The target is the bacterial transcription termination/antitermination protein NusG.

Target sequence: MAHRWYIVHTYSGFEEKVKKALEERIKQFGKEEFFSEILVPTEKVIEIVKGEKRTTSRRFYPGYILVKMELNDETWHLVRNTPKVTGFVGGQKPIPLPEEEAQKIIDRVREGAVKPRPKYQFEPGDRVRVIEGPFANFHGVVDEVKPEKGKVRVLVSIFGRETPVELEFSHITKI

Starting nanobody, numbered sequentially along its chain: DVQLVESGGGLVQPGGSLRLSCAASESILSEQIWAWYRQGPGEQRELVAVIMDEGIAFYADSVKGRFTISRDNAKNMVYLLMSNLRPEDTAVYYCNRLALSPWGQGTQVTVSS

Structure prediction before any mutation:
């Protein structure tokens, strides 16, 4: 039987713990032949923290892991009963992720380790510099973050006054 | 508590098209995975389509090539464009995040001559 990729939902923040627990349970129940790989979808991002370049890992699908496996009643229950697993995407009839689409996710994980994508995480109080738009090269302090809109309100210092300006994440950088 | 409102269903002839919509009461974040399910008469609810971010979408074999799932995170909307509809597509259609939310009322799709 061919192994295929399936998406498994976990409690957010427990993806790595679930991976380890599932690996242990696979060994405990002697089912190694039915499982190929367990992938936590993370990417490496480069951040500048206090002027120092650091590489951090970010989960780009929090609460999900990918499992390459042969699906049958036994393996389904083995995965489902792993602590902090809520279930397969699709419940009792999971849809396998097509190999081409799975490869896109795998590539993102691998490429992130080599050429990480920027992750836009800003908090109130962060000092930032504007890098695009009419306020380019001005400095400011993050006042509010609107992640649902991909925007941040920055108090930009203009002519000695703090002016609230709404900017896209891609138009600012931390300093 | 996420509330889901499905709409866009109706009566359509075989070969016709419909676009289903799903409105969520909370912001749809790019990292969330959404799905459409359907439940035919006397059948169990089954997964039909899944959408992740950046154009990753996949489908049950029975609807491949005919259905397209999409999302608009800014509007908190998930859509299912159904084309070349067949009588066997008759069902109540539901959206959800891997059944993590309470189910909505669903929207009835009836394909009949």
């Amino acid at each position: 039987m061919a192994h295929r990729w399936y998406i498994v939902h976990t409690y957010s923040g427990f993806e790595e713990k679930v991976k380890k627990a599932l690996e242990e349970r696979i060994k405990q129940f002697g089912k190694e032949e039915f499982f190929s790989e367990i992938l936590v979808p993370t990417e490496k991002v480069i951040e500048i923290v206090k002027g120092e370049k650091r590489t951090t890992s970010r989960r780009f699908y929090p609460g999900y892991i990918l499992v390459k496996m042969e699906l049958n009643d036994e393996t389904w229950h083995l995965v489902r009963n792993t602590p902090k697993v809520t279930g397969f995407v699709g419940g009792q009839k999971p849809i396998p992720l097509p190999e081409e689409e799975a490869q896109k996710i795998i590539d993102r994980v691998r490429e992130g380790a080599v050429k990480p994508r920027p992750k836009y995480q800003f908090e109130p109080g962060d000092r930032v510099r504007v890098i695009e738009g009419p306020f380019a090269n001005f400095h400011g302090v993050v006042d509010e973050v609107k992640p649902e809109k991909g925007k941040v309100r920055v108090l930009v210092s203009i002519f000695g006054r703090e002016t609230p300006v709404e900017l896209e994440f891609s138009h600012i950088t931390k300093i | 508590d996420v509330q889901l409102v499905e709409s866009g269903g109706g009566l359509v002839q075989p070969g016709g098209s419909l676009r289903l919509s799903c409105a969520a009461s909370e912001s749809i974040l790019s990292e969330q995975i959404w799905a459409w399910y359907r439940q035919g008469p006397g059948e169990q609810r089954e997964l039909v389509a899944v959408i992740m971010d950046e154009g990753i979408a996949f489908y049950a074999d029975s609807v491949k090539g005919r259905f397209t799932i999409s999302r608009d995170n800014a509007k908190n909307m998930v859509y299912l464009l159904m084309s070349n509809l067949r009588p066997e597509d008759t069902a109540v259609y539901y959206c959800n995040r891997l059944a993590l939310s309470p189910w909505g009322q669903g929207t009835q799709v009836t394909v009949s001559s």

All structures and outcomes described here are computed predictions, and none rests on a binding measurement.

## Step 1: Ala99His

With Ala99His in CDR3, the modelled interface improves, and this design becomes the current lead. Alanine has no stable partner, whereas the larger histidine rests against target His9. The binder also shifts, its Ser27 gaining a hydrogen bond to target His139 and its Ile33 meeting target Tyr61, so the benefit need not come from the histidine contact itself.

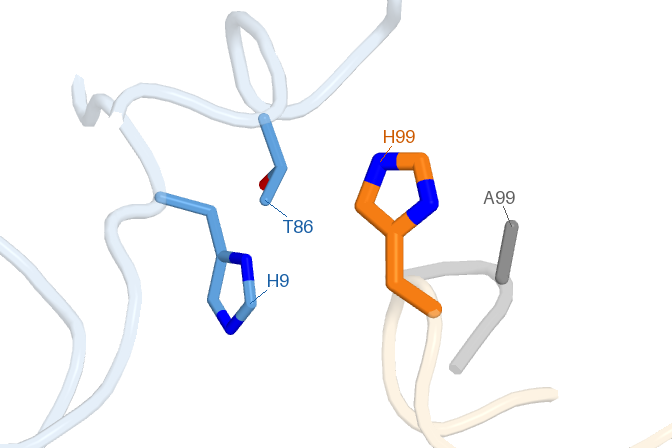
Ala99His near target His9 and Thr86, with the old binder overlaid on the new pose, the old side chain in gray, the new one in orange and target residues in blue. Here and below, any dashes link polar atoms that lie close in one sampled model; the text follows the consensus of the predictions, so the two can differ.

## Step 2: Met52Gly

The modelled interface deteriorates sharply with Met52Gly in CDR2, and the mutation is dropped. Methionine lies against target Ile7, Tyr61 and Ile105; with glycine, the binder cannot be placed reliably. This hydrophobic patch probably needs a nonpolar side chain to cover it.

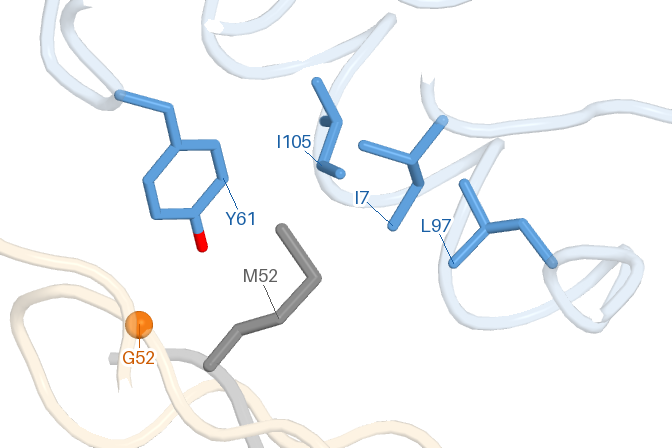
Met52Gly beside target Ile7, Tyr61, Leu97 and Ile105.

## Step 3: Ile28Val

Ile28Val in CDR1 makes the modelled interface deteriorate greatly, so isoleucine stays. Isoleucine only grazes target Ile175, and valine only grazes target Lys174. Binder Glu31 and Asp53 gain salt bridges to target Arg58 and Arg108, respectively, while binder Ser27 loses target His139 and Glu31 leaves target Pro62. These mixed changes do not readily explain so large an effect.

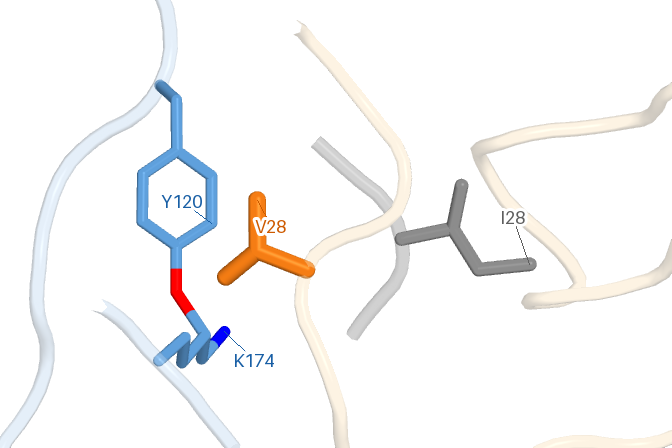
Ile28Val near target Tyr120 and Lys174, with the old binder overlaid on the new pose.

## Step 4: Phe58Ala

After Phe58Ala in CDR2, the modelled interface improves, and the mutation joins the current lead. The phenyl ring touches target Ile7, Ile95, Pro96, Leu97 and Pro98, whereas alanine keeps only Leu97. The lost contacts do not explain the gain, although the ring may have been too bulky for its neighbours to settle well.

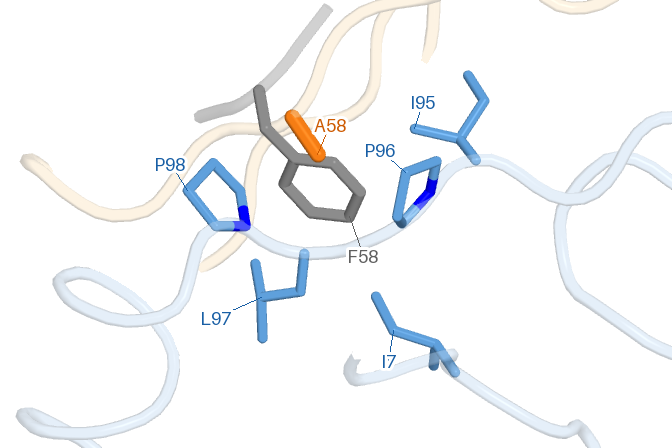
Phe58Ala with target Ile7 and Ile95 through Pro98.

## Step 5: Ala57Pro

Under Ala57Pro in CDR2, the modelled interface deteriorates severely, and alanine is retained. Alanine lightly brushes target Leu97, Pro98 and Glu101, while the proline variant has no dependable placement. Proline restricts the backbone and removes its amide hydrogen, either of which could disturb this part of CDR2.

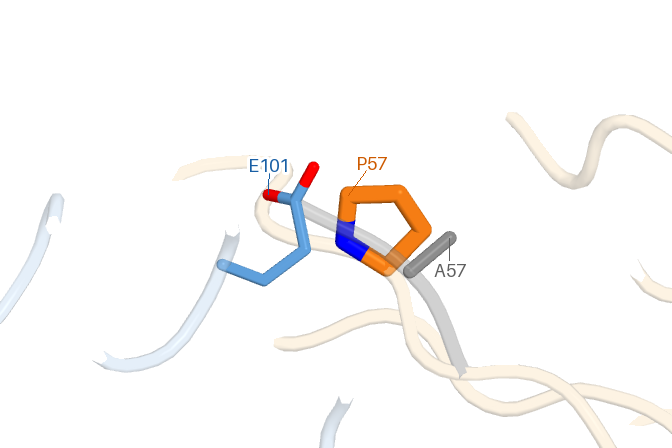
Ala57Pro next to target Glu101.

## Step 6: Ile56Asn

Ile56Asn, also in CDR2, causes a large deterioration of the modelled interface and is not kept. Isoleucine sits against Glu101, Lys104 and Ile105 on a target helix; with asparagine, the binder's position becomes uncertain. A polar amide is probably a poor match for target Ile105 and the aliphatic stems of its charged neighbours.

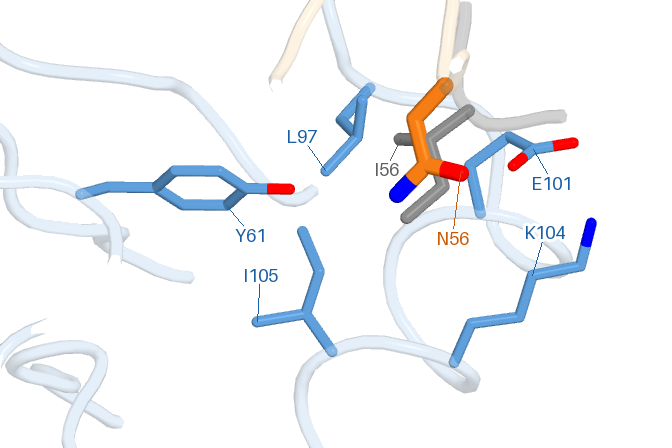
Ile56Asn among target Tyr61, Leu97, Glu101, Lys104 and Ile105.

## Step 7: His99Glu

His99Glu in CDR3 leaves the modelled interface essentially unchanged, and the current lead keeps histidine. The contact with target His9 disappears, and glutamate finds no lasting replacement. That contact therefore seems dispensable in this background.

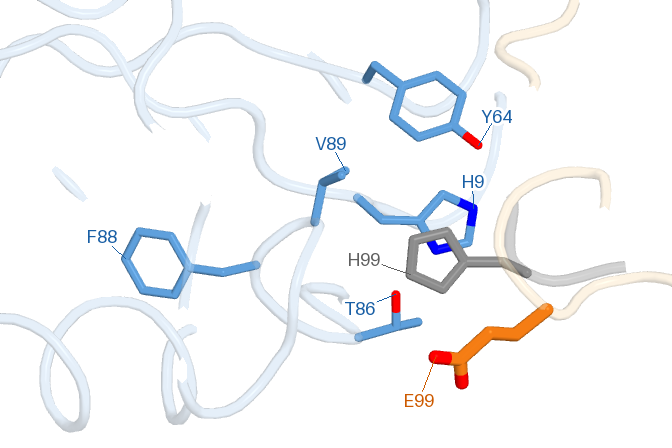
His99Glu with target His9, Tyr64, Thr86, Phe88 and Val89.

## Step 8: Ile28Thr

The modelled interface deteriorates when CDR1 carries Ile28Thr, which is discarded. Neither residue holds a contact with the target. Elsewhere, binder Asp53 trades its backbone hydrogen bond to target Tyr61 for packing, and binder Glu31 and His99 lose target Pro62 and His9, respectively. The effect appears indirect, perhaps acting through the shape of CDR1.

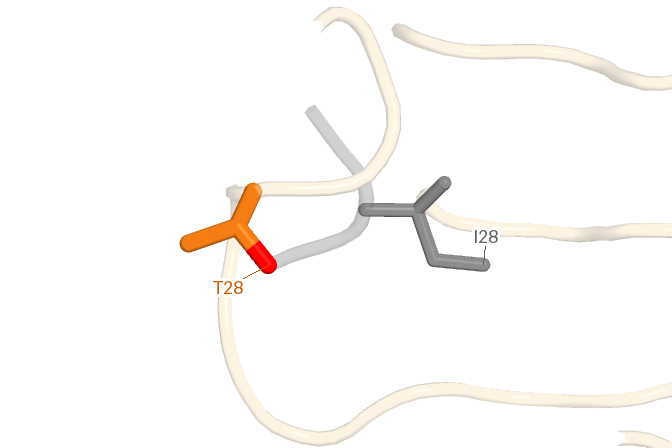
Ile28Thr, with no target residue close enough to draw.

## Step 9: Asp53Tyr

With Asp53Tyr in CDR2, the modelled interface deteriorates, and aspartate remains. Tyrosine preserves the backbone hydrogen bond to target Tyr61, lies against target Tyr61 and Arg108, and hydrogen-bonds to that arginine. Binder Glu46 and Asp61 also gain salt bridges to target Lys93 and Arg4, while binder Glu31 loses target Pro62. Despite the added contacts, a small acidic residue may suit the surroundings of the positively charged arginine better.

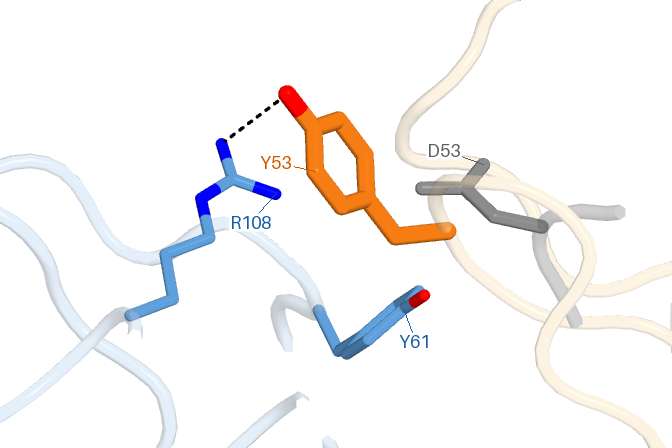
Asp53Tyr beside target Tyr61 and Arg108.

## Step 10: Glu31Lys

Glu31Lys reverses a charge in CDR1, and the modelled interface deteriorates, leaving the current lead as it is. Glutamate leans on target Pro62, whereas lysine brings its positive charge close to target Arg58. Repulsion plausibly contributes, and new packing of binder Asp53 against target Tyr61 does not compensate.

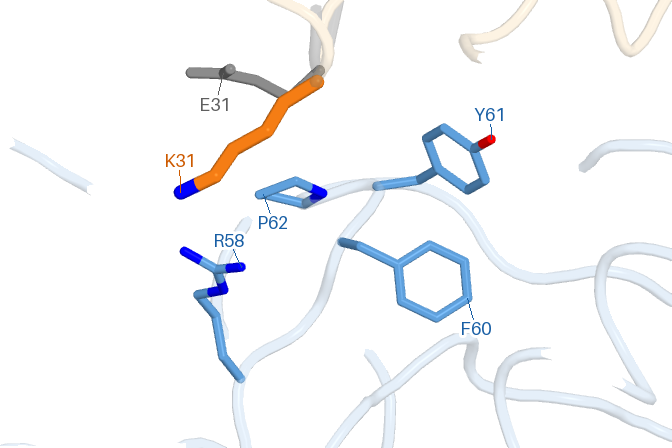
Glu31Lys with target Arg58, Phe60, Tyr61 and Pro62.

## Step 11: Glu31Ile

Glu31Ile at the same position makes the modelled interface deteriorate and is set aside. Isoleucine gives up target Pro62 without finding another partner, although binder Asp53 gains packing with target Tyr61 and binder Glu54 pairs with target Arg108. Repulsion cannot account for this result; a bulky, branched side chain may fit the loop poorly.

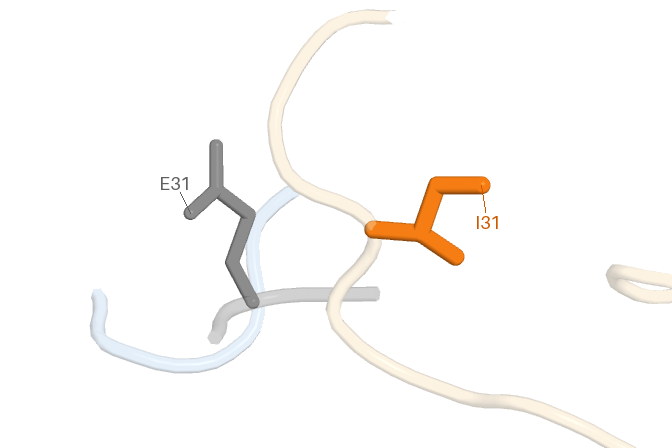
Glu31Ile, with the old binder overlaid on the new pose and no target residue near enough to show.

## Step 12: Glu31Gly

Glu31Gly removes this CDR1 side chain, and the modelled interface improves, giving a new current lead. In place of glutamate's packing against target Pro62, glycine only skims target Phe60, Tyr61 and Pro62. Binder Asp53 now rests against target Tyr61, and binder Ala57 forms a backbone hydrogen bond to target Glu101. Glycine's small size or flexibility may let the neighbouring CDR2 seat better.

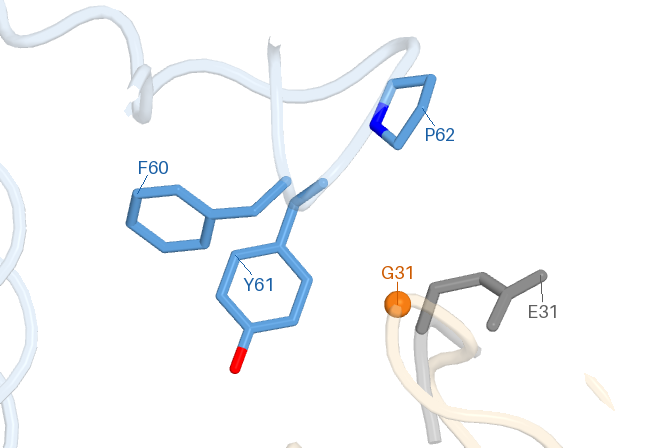
Glu31Gly alongside target Phe60, Tyr61 and Pro62.

## Step 13: Asp53Phe

The modelled interface deteriorates steeply with Asp53Phe in CDR2, which is not carried forward. In the current lead, aspartate engages target Tyr61 through packing and a backbone hydrogen bond, and forms a salt bridge with target Arg108. Phenylalanine retains only a faint touch on the tyrosine.

The binder shifts: its Glu54 takes over the salt bridge, its Ala57 loses the bond to target Glu101, and its Lys64 approaches the like-charged target Arg4. Together with the tyrosine result, this suggests that an aromatic ring is a poor substitute for the carboxylate.

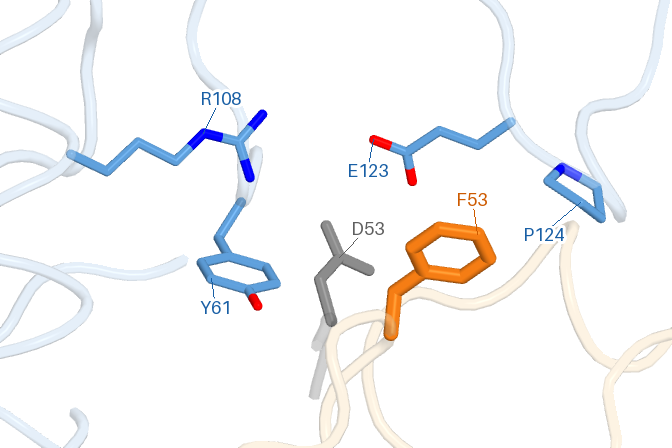
Asp53Phe with target Tyr61, Arg108, Glu123 and Pro124.

## Step 14: Leu29Trp

After Leu29Trp in CDR1, the modelled interface deteriorates, so leucine is kept. Leucine scarcely reaches target Asp126 and Ile175, whereas tryptophan lies against target Pro147. The binder moves, again bringing its Lys64 near target Arg4, so accommodating the large ring may cost more than its contact returns.

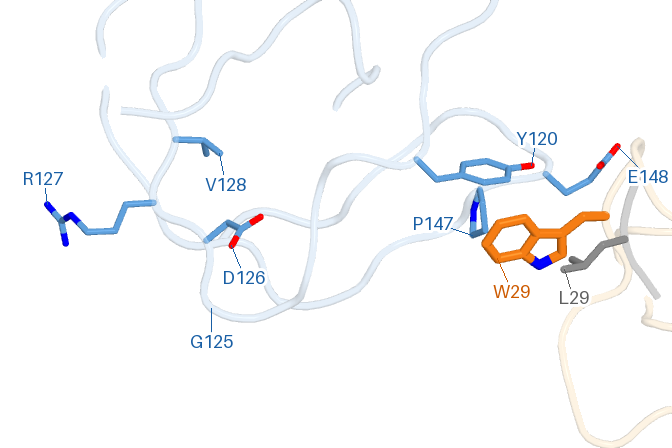
Leu29Trp among target residues including Tyr120, Asp126 and Pro147.

## Step 15: Ser27Gly

The modelled interface holds about level with Ser27Gly in CDR1, and serine stays. Neither residue makes a persistent target contact. The hydrogen bond to target His139 seen in step 1 is already absent from the current lead, so there is probably little to lose.

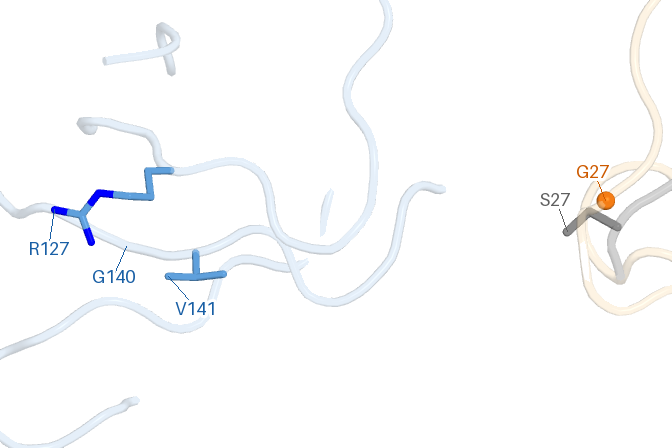
Ser27Gly near target Arg127, Gly140 and Val141.

## Step 16: Ala57Ser

Ala57Ser in CDR2 makes no appreciable difference to the modelled interface and is not adopted. Both residues form the backbone hydrogen bond to target Glu101, which suggests that the main chain matters more here than the choice between these small side chains.

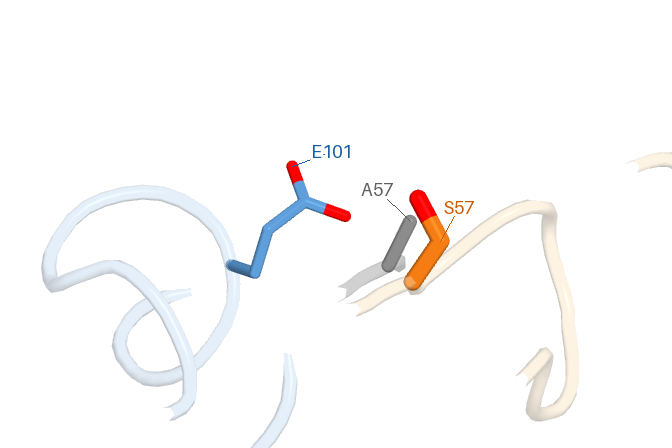
Ala57Ser beside target Glu101.

## Step 17: Ile28Lys

With Ile28Lys in CDR1, the modelled interface deteriorates, and the current lead stands. Neither side chain steadily engages the target, and a new contact between binder Ile33 and target Tyr61 does not explain the loss. Since valine, threonine and lysine all fare worse, isoleucine may support the loop from within the nanobody.

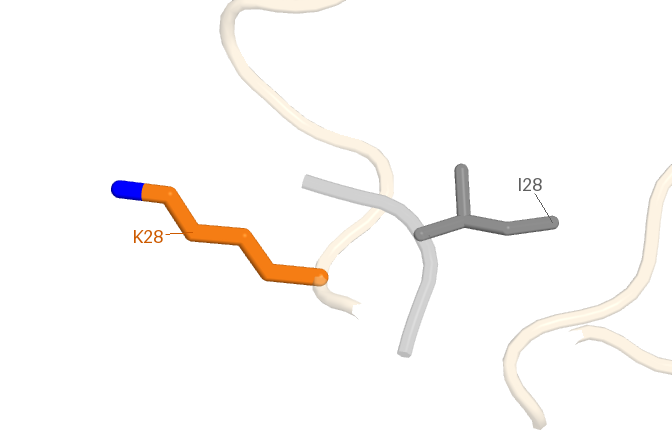
Ile28Lys, with no target residue within drawing range.

## The final design and what the predictions favor

The best design combines Glu31Gly, Phe58Ala and Ala99His. Its modelled interface improves greatly on that of the starting nanobody and is predicted with confidence.

Final sequence: DVQLVESGGGLVQPGGSLRLSCAASESILSGQIWAWYRQGPGEQRELVAVIMDEGIAAYADSVKGRFTISRDNAKNMVYLLMSNLRPEDTAVYYCNRLHLSPWGQGTQVTVSS

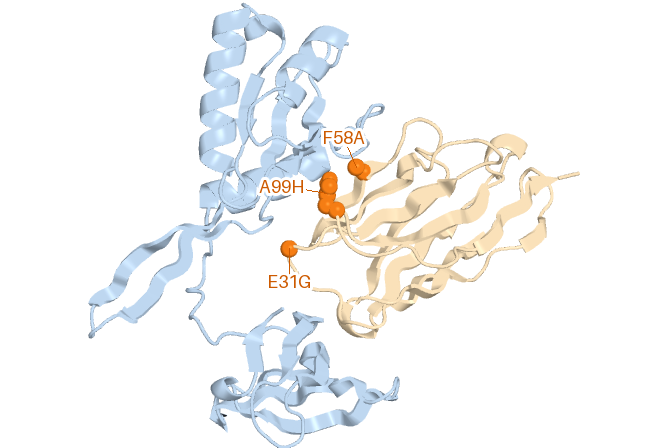
The whole final complex, with the target in pale blue, the binder in pale orange and side chains that differ from the start as orange spheres.

The predictions favor a hydrophobic centre in CDR2, with binder Met52 covering target Ile7, Tyr61 and Ile105, and binder Ile56 lying along target Glu101, Lys104 and Ile105. Beside these, they favor the small, acidic Asp53 facing target Tyr61 and Arg108. Binder position 57 accepts alanine or serine, with its backbone bonded to target Glu101, and position 58 does better with alanine than phenylalanine against target Leu97.

In CDR3, His99 packs against and hydrogen-bonds to target His9 and Tyr64, although glutamate does about as well in an earlier lead. Further nonpolar contacts, untested by mutation, come from binder Ile33 on target Tyr64, binder Leu98 on target Tyr64 and Val89, and framework Leu47 on target Val89, Gly90 and Ile95. In CDR1, the predictions favor Gly31 and Ile28, despite their minimal contact with the target.

They disfavor removing the binder's side chain at 52, aromatic rings at 53, asparagine at 56, proline at 57, tryptophan at 29, lysine or isoleucine at 31, and even the conservative change to valine at 28. Added contacts alone are a poor guide to predicted binding on this surface.